# Fitting a nanobody to a helix and a strand edge

How can one binder cover greasy side chains, accommodate the charges around them and satisfy an exposed stretch of backbone? That is the problem posed by this site on a DUF5659 domain-containing protein from the Parcubacteria group, where a helix of mixed polarity lies beside a strand edge.

The target sequence: MDKNKYFRTANFYAACYLFSRGLELVGINKDNPQKCEFVFIDIPEREILLAAFNFGKENSPEMMVDFRKAVLAIRTLKDKLYQP

The starting nanobody (VHH): QVQLVETGGGLVQAGGSLRLSCVASGGTSGIYQVGWFRQAPGKERDFVAGIALRSGKLYYQDSVKGRFTISRDNAKNTVYLQMNSLKPEDTAVYYCKANYYETGGVLTEREVWGRGTLVTVSS

Every structure and binding outcome here comes from computation, not measurement. Residues are numbered sequentially along each chain, without an antibody numbering scheme. Each mutant is built on and compared with the working design, the best so far, which at first is the starting nanobody.

## 1. G50W

With G50W in CDR2, the nanobody is predicted to bind far worse. Gly50 only grazes target Phe55, and the mutant has no reliably modelled pose. A likely reason is that there is no room for an indole ring where glycine has just a hydrogen.

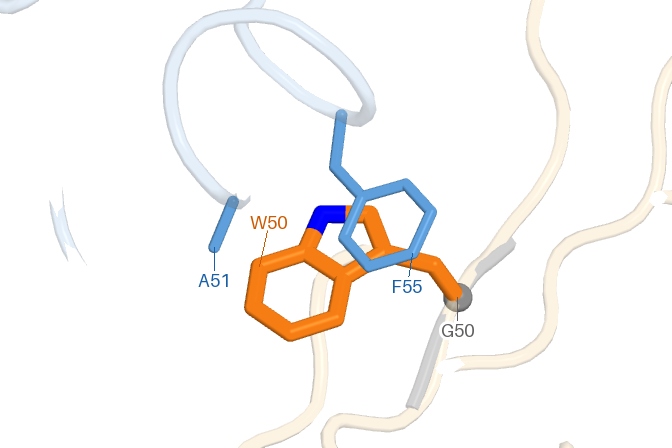
G50W laid onto the earlier pose, with the old residue gray, the new side chain orange, and target Ala51 and Phe55 blue. Each close-up shows one of several predicted models, with close polar atoms joined by dashes; the text counts only contacts that most of the models share.

## 2. Y59W, K97S, Y101Q and E109H

This mutant combines Y59W in CDR2 with K97S, Y101Q and E109H in CDR3, and it ranks worse. Trp59 adds contact with target Ala51, but hydrogen bonds disappear from Lys97 to target Asn54, from Tyr101 to target Arg46 and Glu47, and from Glu109 to target Thr9. The pose also shifts, and Leu107 leaves target Phe7. These losses plausibly outweigh the gain, though no single mutation can be blamed.

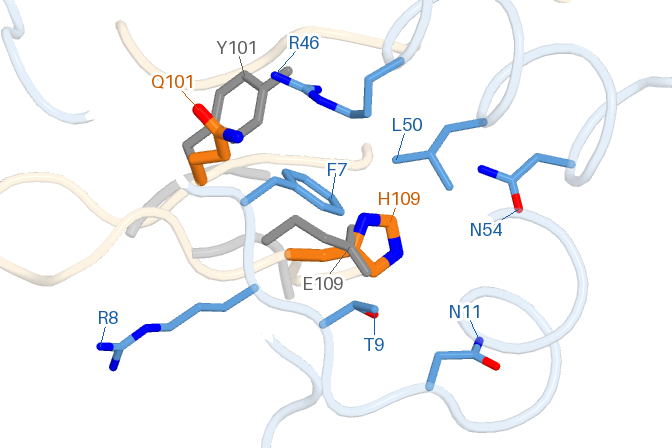
E109H and Y101Q, with target residues including Phe7, Arg8, Thr9 and Arg46.

## 3. R110P

Predicted affinity decreases sharply with R110P in CDR3. Arg110 forms a salt bridge with target Glu37 while sitting near the like charge of target Lys35; with proline, no dependable pose emerges. Besides removing the charge, proline restricts the backbone, which may disturb the pairing of neighbouring Glu109 with the target strand.

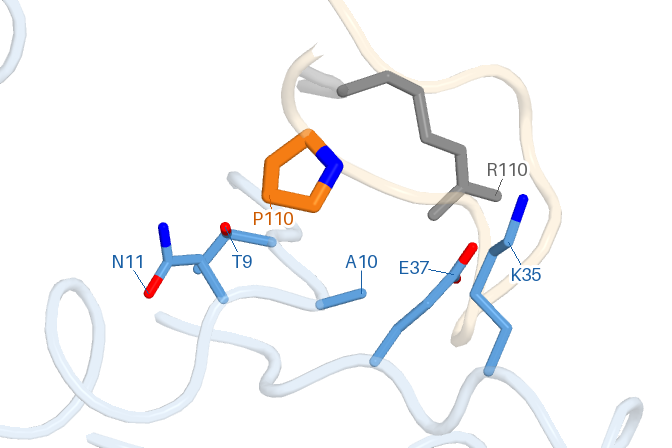
R110P laid onto the earlier pose, near target Thr9, Lys35 and Glu37.

## 4. G50P and R54Y

The CDR2 pair G50P and R54Y ranks far worse. Tyrosine cannot reproduce the salt bridge from Arg54 to target Glu47, and proline adds bulk and rigidity near target Phe55. Either could be responsible, and the complex is too uncertain to reveal new contacts.

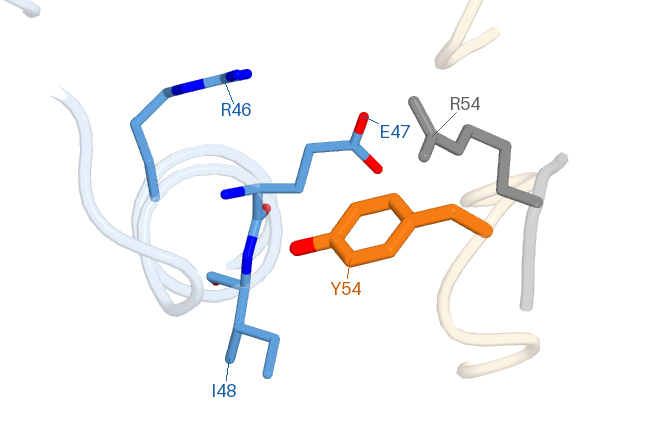
R54Y laid onto the earlier pose, beside target Arg46, Glu47 and Ile48.

## 5. Y32S and G50T

Carrying Y32S in CDR1 and G50T in CDR2, this mutant is expected to be a much weaker binder. Serine removes the ring that rests against target Glu47, while threonine puts a branched side chain at position 50. The pose is unreliable, and crowding at 50 is only one possible cause.

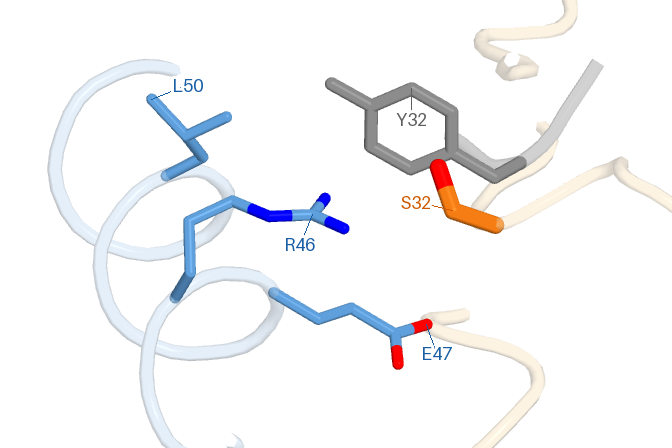
Y32S with target Arg46, Glu47 and Leu50.

## 6. Y32L, Y101H, T108I and R110H

Predicted binding is greatly reduced by Y32L in CDR1 together with Y101H, T108I and R110H in CDR3. The original residues meet target Arg46 and Glu47 on the helix and Arg8 and Glu37 on the strands. Disturbing both regions at once may be too much, but without a trustworthy pose the effects cannot be separated.

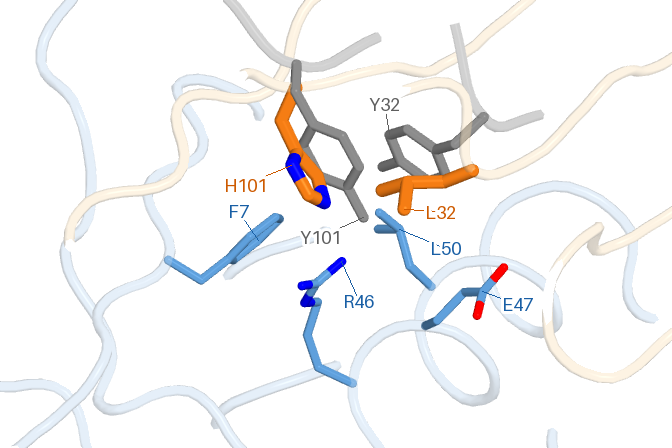
Y101H and Y32L with target Phe7, Arg46, Glu47 and Leu50.

## 7. L107F

The CDR3 mutant L107F is predicted to bind worse. Both leucine and phenylalanine lie against target Phe7 and keep a backbone hydrogen bond with target Arg8, so the contacts do not explain the drop. The starting nanobody remains the working design.

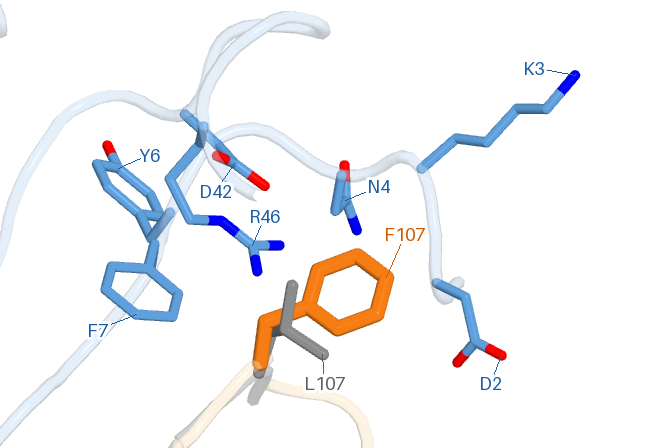
L107F amid target residues including Tyr6, Phe7 and Arg46.

## 8. Q33M and Y59W

Predicted affinity increases with Q33M in CDR1 and Y59W in CDR2. Met33 gives up glutamine's hydrogen bonds to target Asn54 and the Glu47 backbone, and lies along target Leu50, Ala51, Asn54 and Phe55. Where Tyr59 meets only target Phe55, Trp59 also covers Ile48 and Ala51 and hydrogen-bonds to target Glu62. Elsewhere, Tyr101 loses its packing against target Glu47.

Wider coverage of the helix's nonpolar face probably explains the gain, although the two mutations share the credit. Both enter the working design.

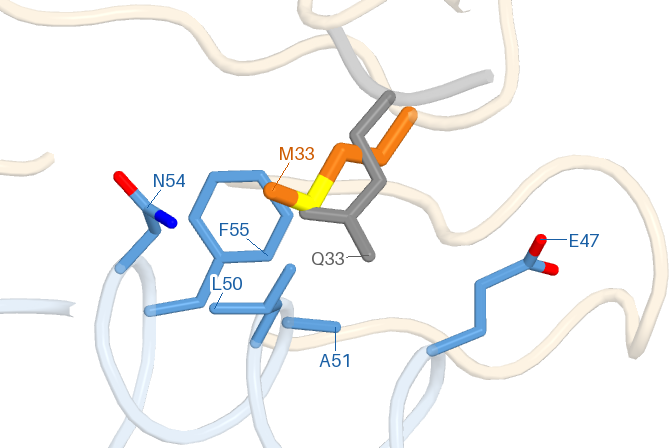
Q33M with target Glu47, Leu50, Ala51, Asn54 and Phe55.

## 9. G50A

G50A in CDR2 ranks far worse. Adding even a methyl group to this glycine leaves no convincing pose. Target Phe55 may need the empty space, or the nanobody may need glycine's backbone freedom; either reading fits the tryptophan, proline and threonine mutants too.

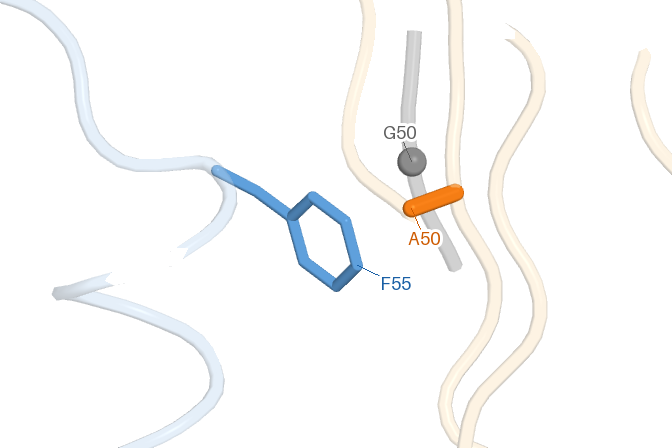
G50A beside target Phe55.

## 10. R54H and R110I

Predicted binding is essentially unchanged by R54H in CDR2 and R110I in CDR3. His54 replaces the salt bridge to target Glu47 with a hydrogen bond, while Ile110 loses the bridge to target Glu37 and merely brushes Lys35. New packing, of binder Lys57 against target Ile48 and Tyr101 against target Glu47, may compensate.

Neither bridge looks indispensable, which suggests that proline's problem at 110 lies in the backbone. The working design keeps both arginines.

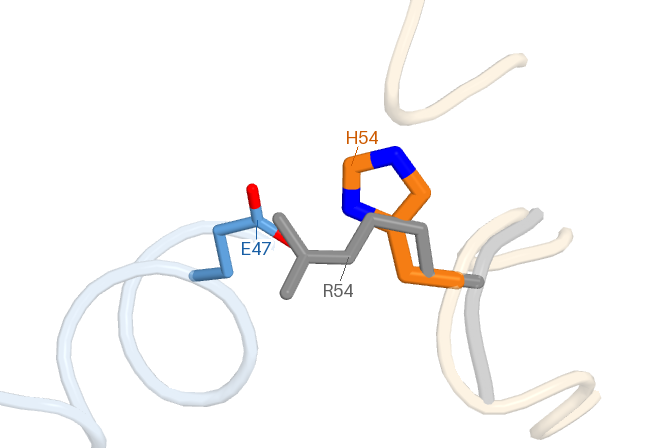
R54H beside target Glu47.

## 11. G35W

With G35W in CDR1, the nanobody is expected to be a far weaker binder. Like Gly50, Gly35 makes only glancing contact with target Phe55, and the mutant cannot be placed with confidence. Tryptophan may fill the space that the target's ring occupies.

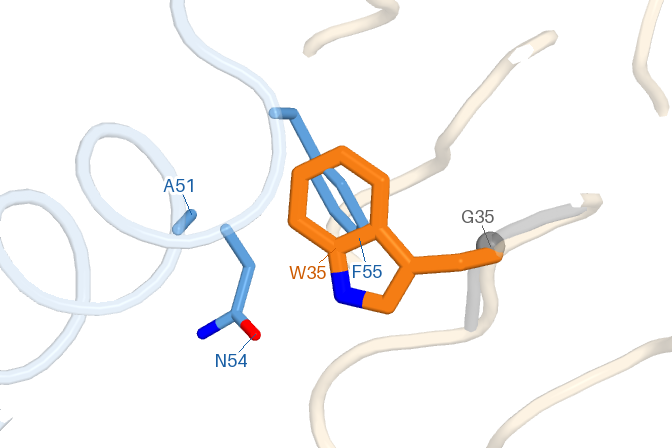
G35W laid onto the earlier pose, near target Ala51, Asn54 and Phe55.

## 12. Y101F

The CDR3 mutant Y101F is predicted to bind better. Removing the hydroxyl costs hydrogen bonds to target Arg46 and Glu47, but the ring now nestles against target Phe7 and Leu50 as well as Arg46. This spot between strand and helix appears to suit a nonpolar ring.

Elsewhere, Tyr32 reaches target Leu50, binder Lys57 meets target Ile48, and Thr108 hydrogen-bonds to target Arg8, while Glu109 and Glu111 lose contact with target Phe7 and Asn11, respectively. Phe101 joins the working design.

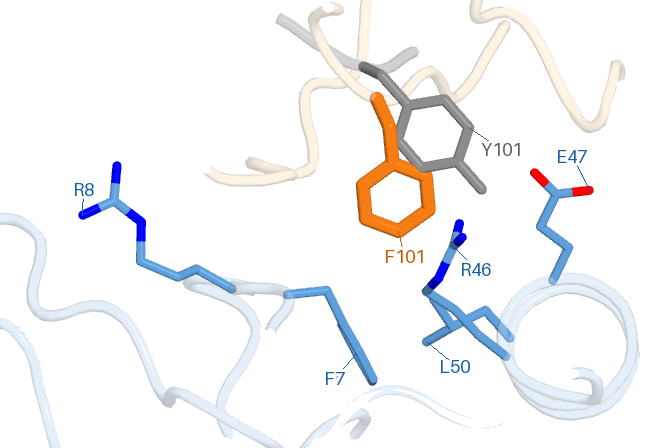
Y101F among target Phe7, Arg8, Arg46, Glu47 and Leu50.

## 13. G35R and G105Y

Predicted affinity decreases steeply with G35R in CDR1 and G105Y in CDR3. The glycines lightly touch target Phe55 and Asn4, respectively, and no credible pose survives their replacement. Crowding at 35 would agree with G35W, but the effect of Tyr105 alone is unknown.

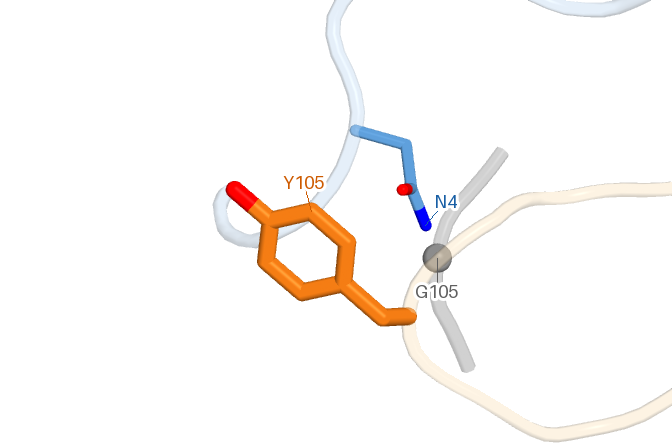
G105Y laid onto the earlier pose, near target Asn4.

## 14. W59Y and F101Y

Restoring two starting tyrosines through W59Y and F101Y gives a mutant that ranks far worse. Tyr59 keeps target Ala51 and Phe55 but loses Ile48 and Glu62, as does binder Lys57. Tyr101 regains its hydrogen bonds while leaving target Phe7 and Leu50. The recovered polar contacts apparently do not repay the lost packing, so Trp59 and Phe101 stay.

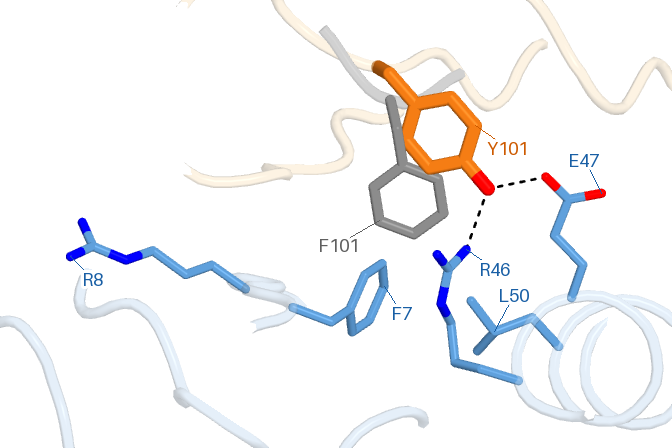
F101Y with target Phe7, Arg8, Arg46, Glu47 and Leu50.

## 15. T108V and E109D

The CDR3 pair T108V and E109D ranks about the same as the working design. Val108 exchanges a hydrogen bond to target Arg8 for packing against it. The shorter Asp109 loses a hydrogen bond to target Thr9 but still touches it. Backbone pairing with target Arg8 persists, which may explain the tolerance. The working design stays as it is.

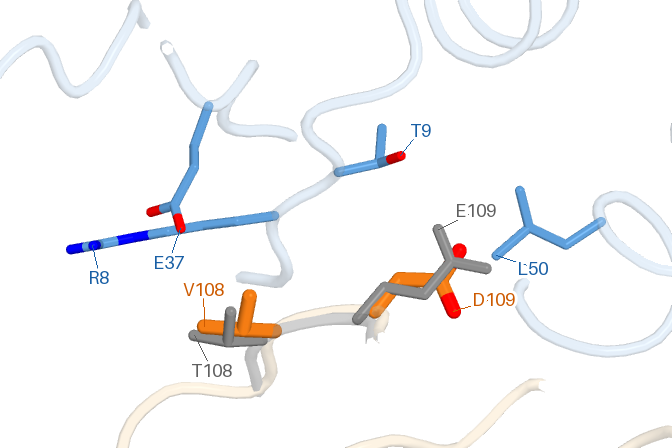
E109D and T108V with target Arg8, Thr9, Glu37 and Leu50.

## 16. M33A, N99H, T108V and E109D

Predicted binding is improved when M33A in CDR1 accompanies N99H, T108V and E109D in CDR3. Ala33 retains only target Phe55 from methionine's contacts, while His99 settles against target Asn54 and Phe55, where Asn99 has no lasting contact. Val108 again rests on target Arg8, Asp109 now also reaches target Leu50, and Trp59 adds target Ala52. Lys97 loses its hydrogen bond to target Asn54.

Since T108V and E109D make little difference as a pair, the gain probably involves positions 33 and 99, perhaps with alanine making room for histidine. All four mutations are carried forward.

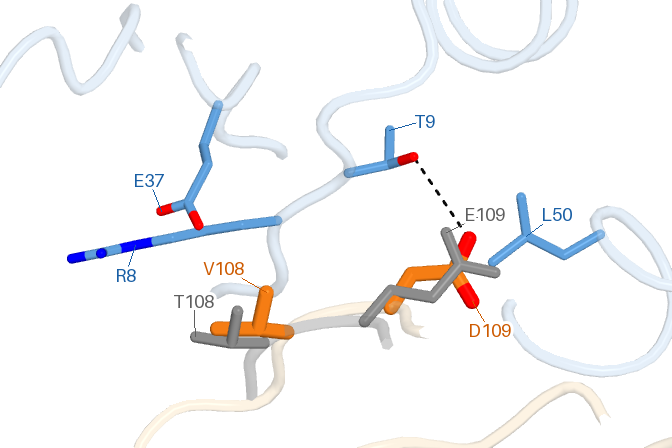
E109D and T108V in this mutant, beside target Arg8, Thr9, Glu37 and Leu50.

## 17. W59F and L107A

With W59F in CDR2 and L107A in CDR3, the nanobody is predicted to bind much worse. Phe59 touches target Ala52, Phe55 and Gly56, but loses Ile48, Ala51 and the hydrogen bond to Glu62. Ala107 preserves the backbone bond to target Arg8 but no longer reaches Phe7. Packing thins on both helix and strand, and either loss could matter. Neither mutation is kept.

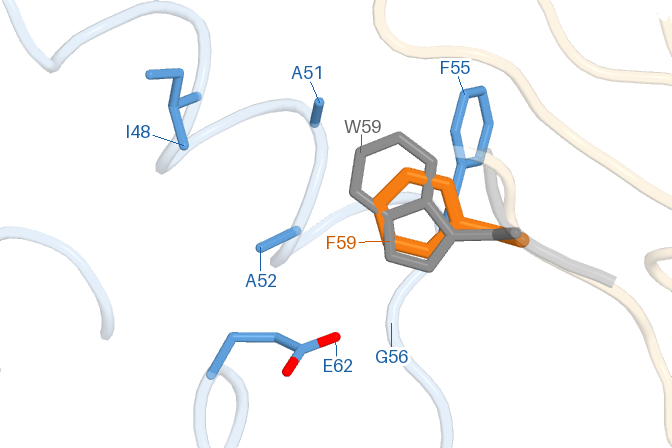
W59F with target Ile48, Ala51, Ala52, Phe55, Gly56 and Glu62.

## What this target wants from a binder

The best design overall is mutant 16, which differs from the start by Q33A, Y59W, N99H, Y101F, T108V and E109D. It ranks far better than the starting nanobody, and its interface is predicted with confidence.

The final sequence: QVQLVETGGGLVQAGGSLRLSCVASGGTSGIYAVGWFRQAPGKERDFVAGIALRSGKLWYQDSVKGRFTISRDNAKNTVYLQMNSLKPEDTAVYYCKAHYFETGGVLVDREVWGRGTLVTVSS

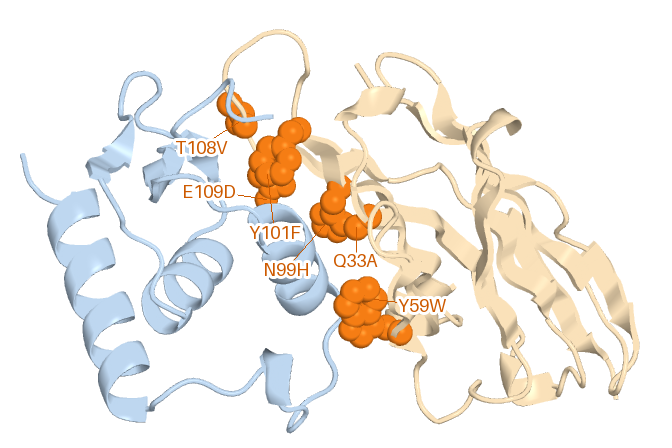
The whole final complex, with the target pale blue, the binder pale orange and side chains that differ from the start as orange spheres.

The predictions favor broad, largely nonpolar coverage of the target helix. Tryptophan at binder position 59 spans target Ile48, Ala51, Ala52 and Phe55 while hydrogen-bonding to Glu62. Phenylalanine at 101, the one improvement made by a lone mutation, bridges target Phe7, Arg46 and Leu50. Around target Phe55, the favored arrangement pairs a small Ala33 with His99, alongside framework Phe37 and Phe47, and keeps glycine at 35 and 50.

Along the strand, the predictions favor backbone pairing from binder positions 107 and 109 to target Arg8, with leucine at 107 against target Phe7. Conservative changes at 108 and 109 appear tolerated, and the salt bridges from binder Arg54 and Arg110 seem replaceable. The changes they argue against are a side chain at 50, bulk at 35, proline at 110, phenylalanine at 107, and trading nonpolar packing at 101 for a hydroxyl's hydrogen bonds.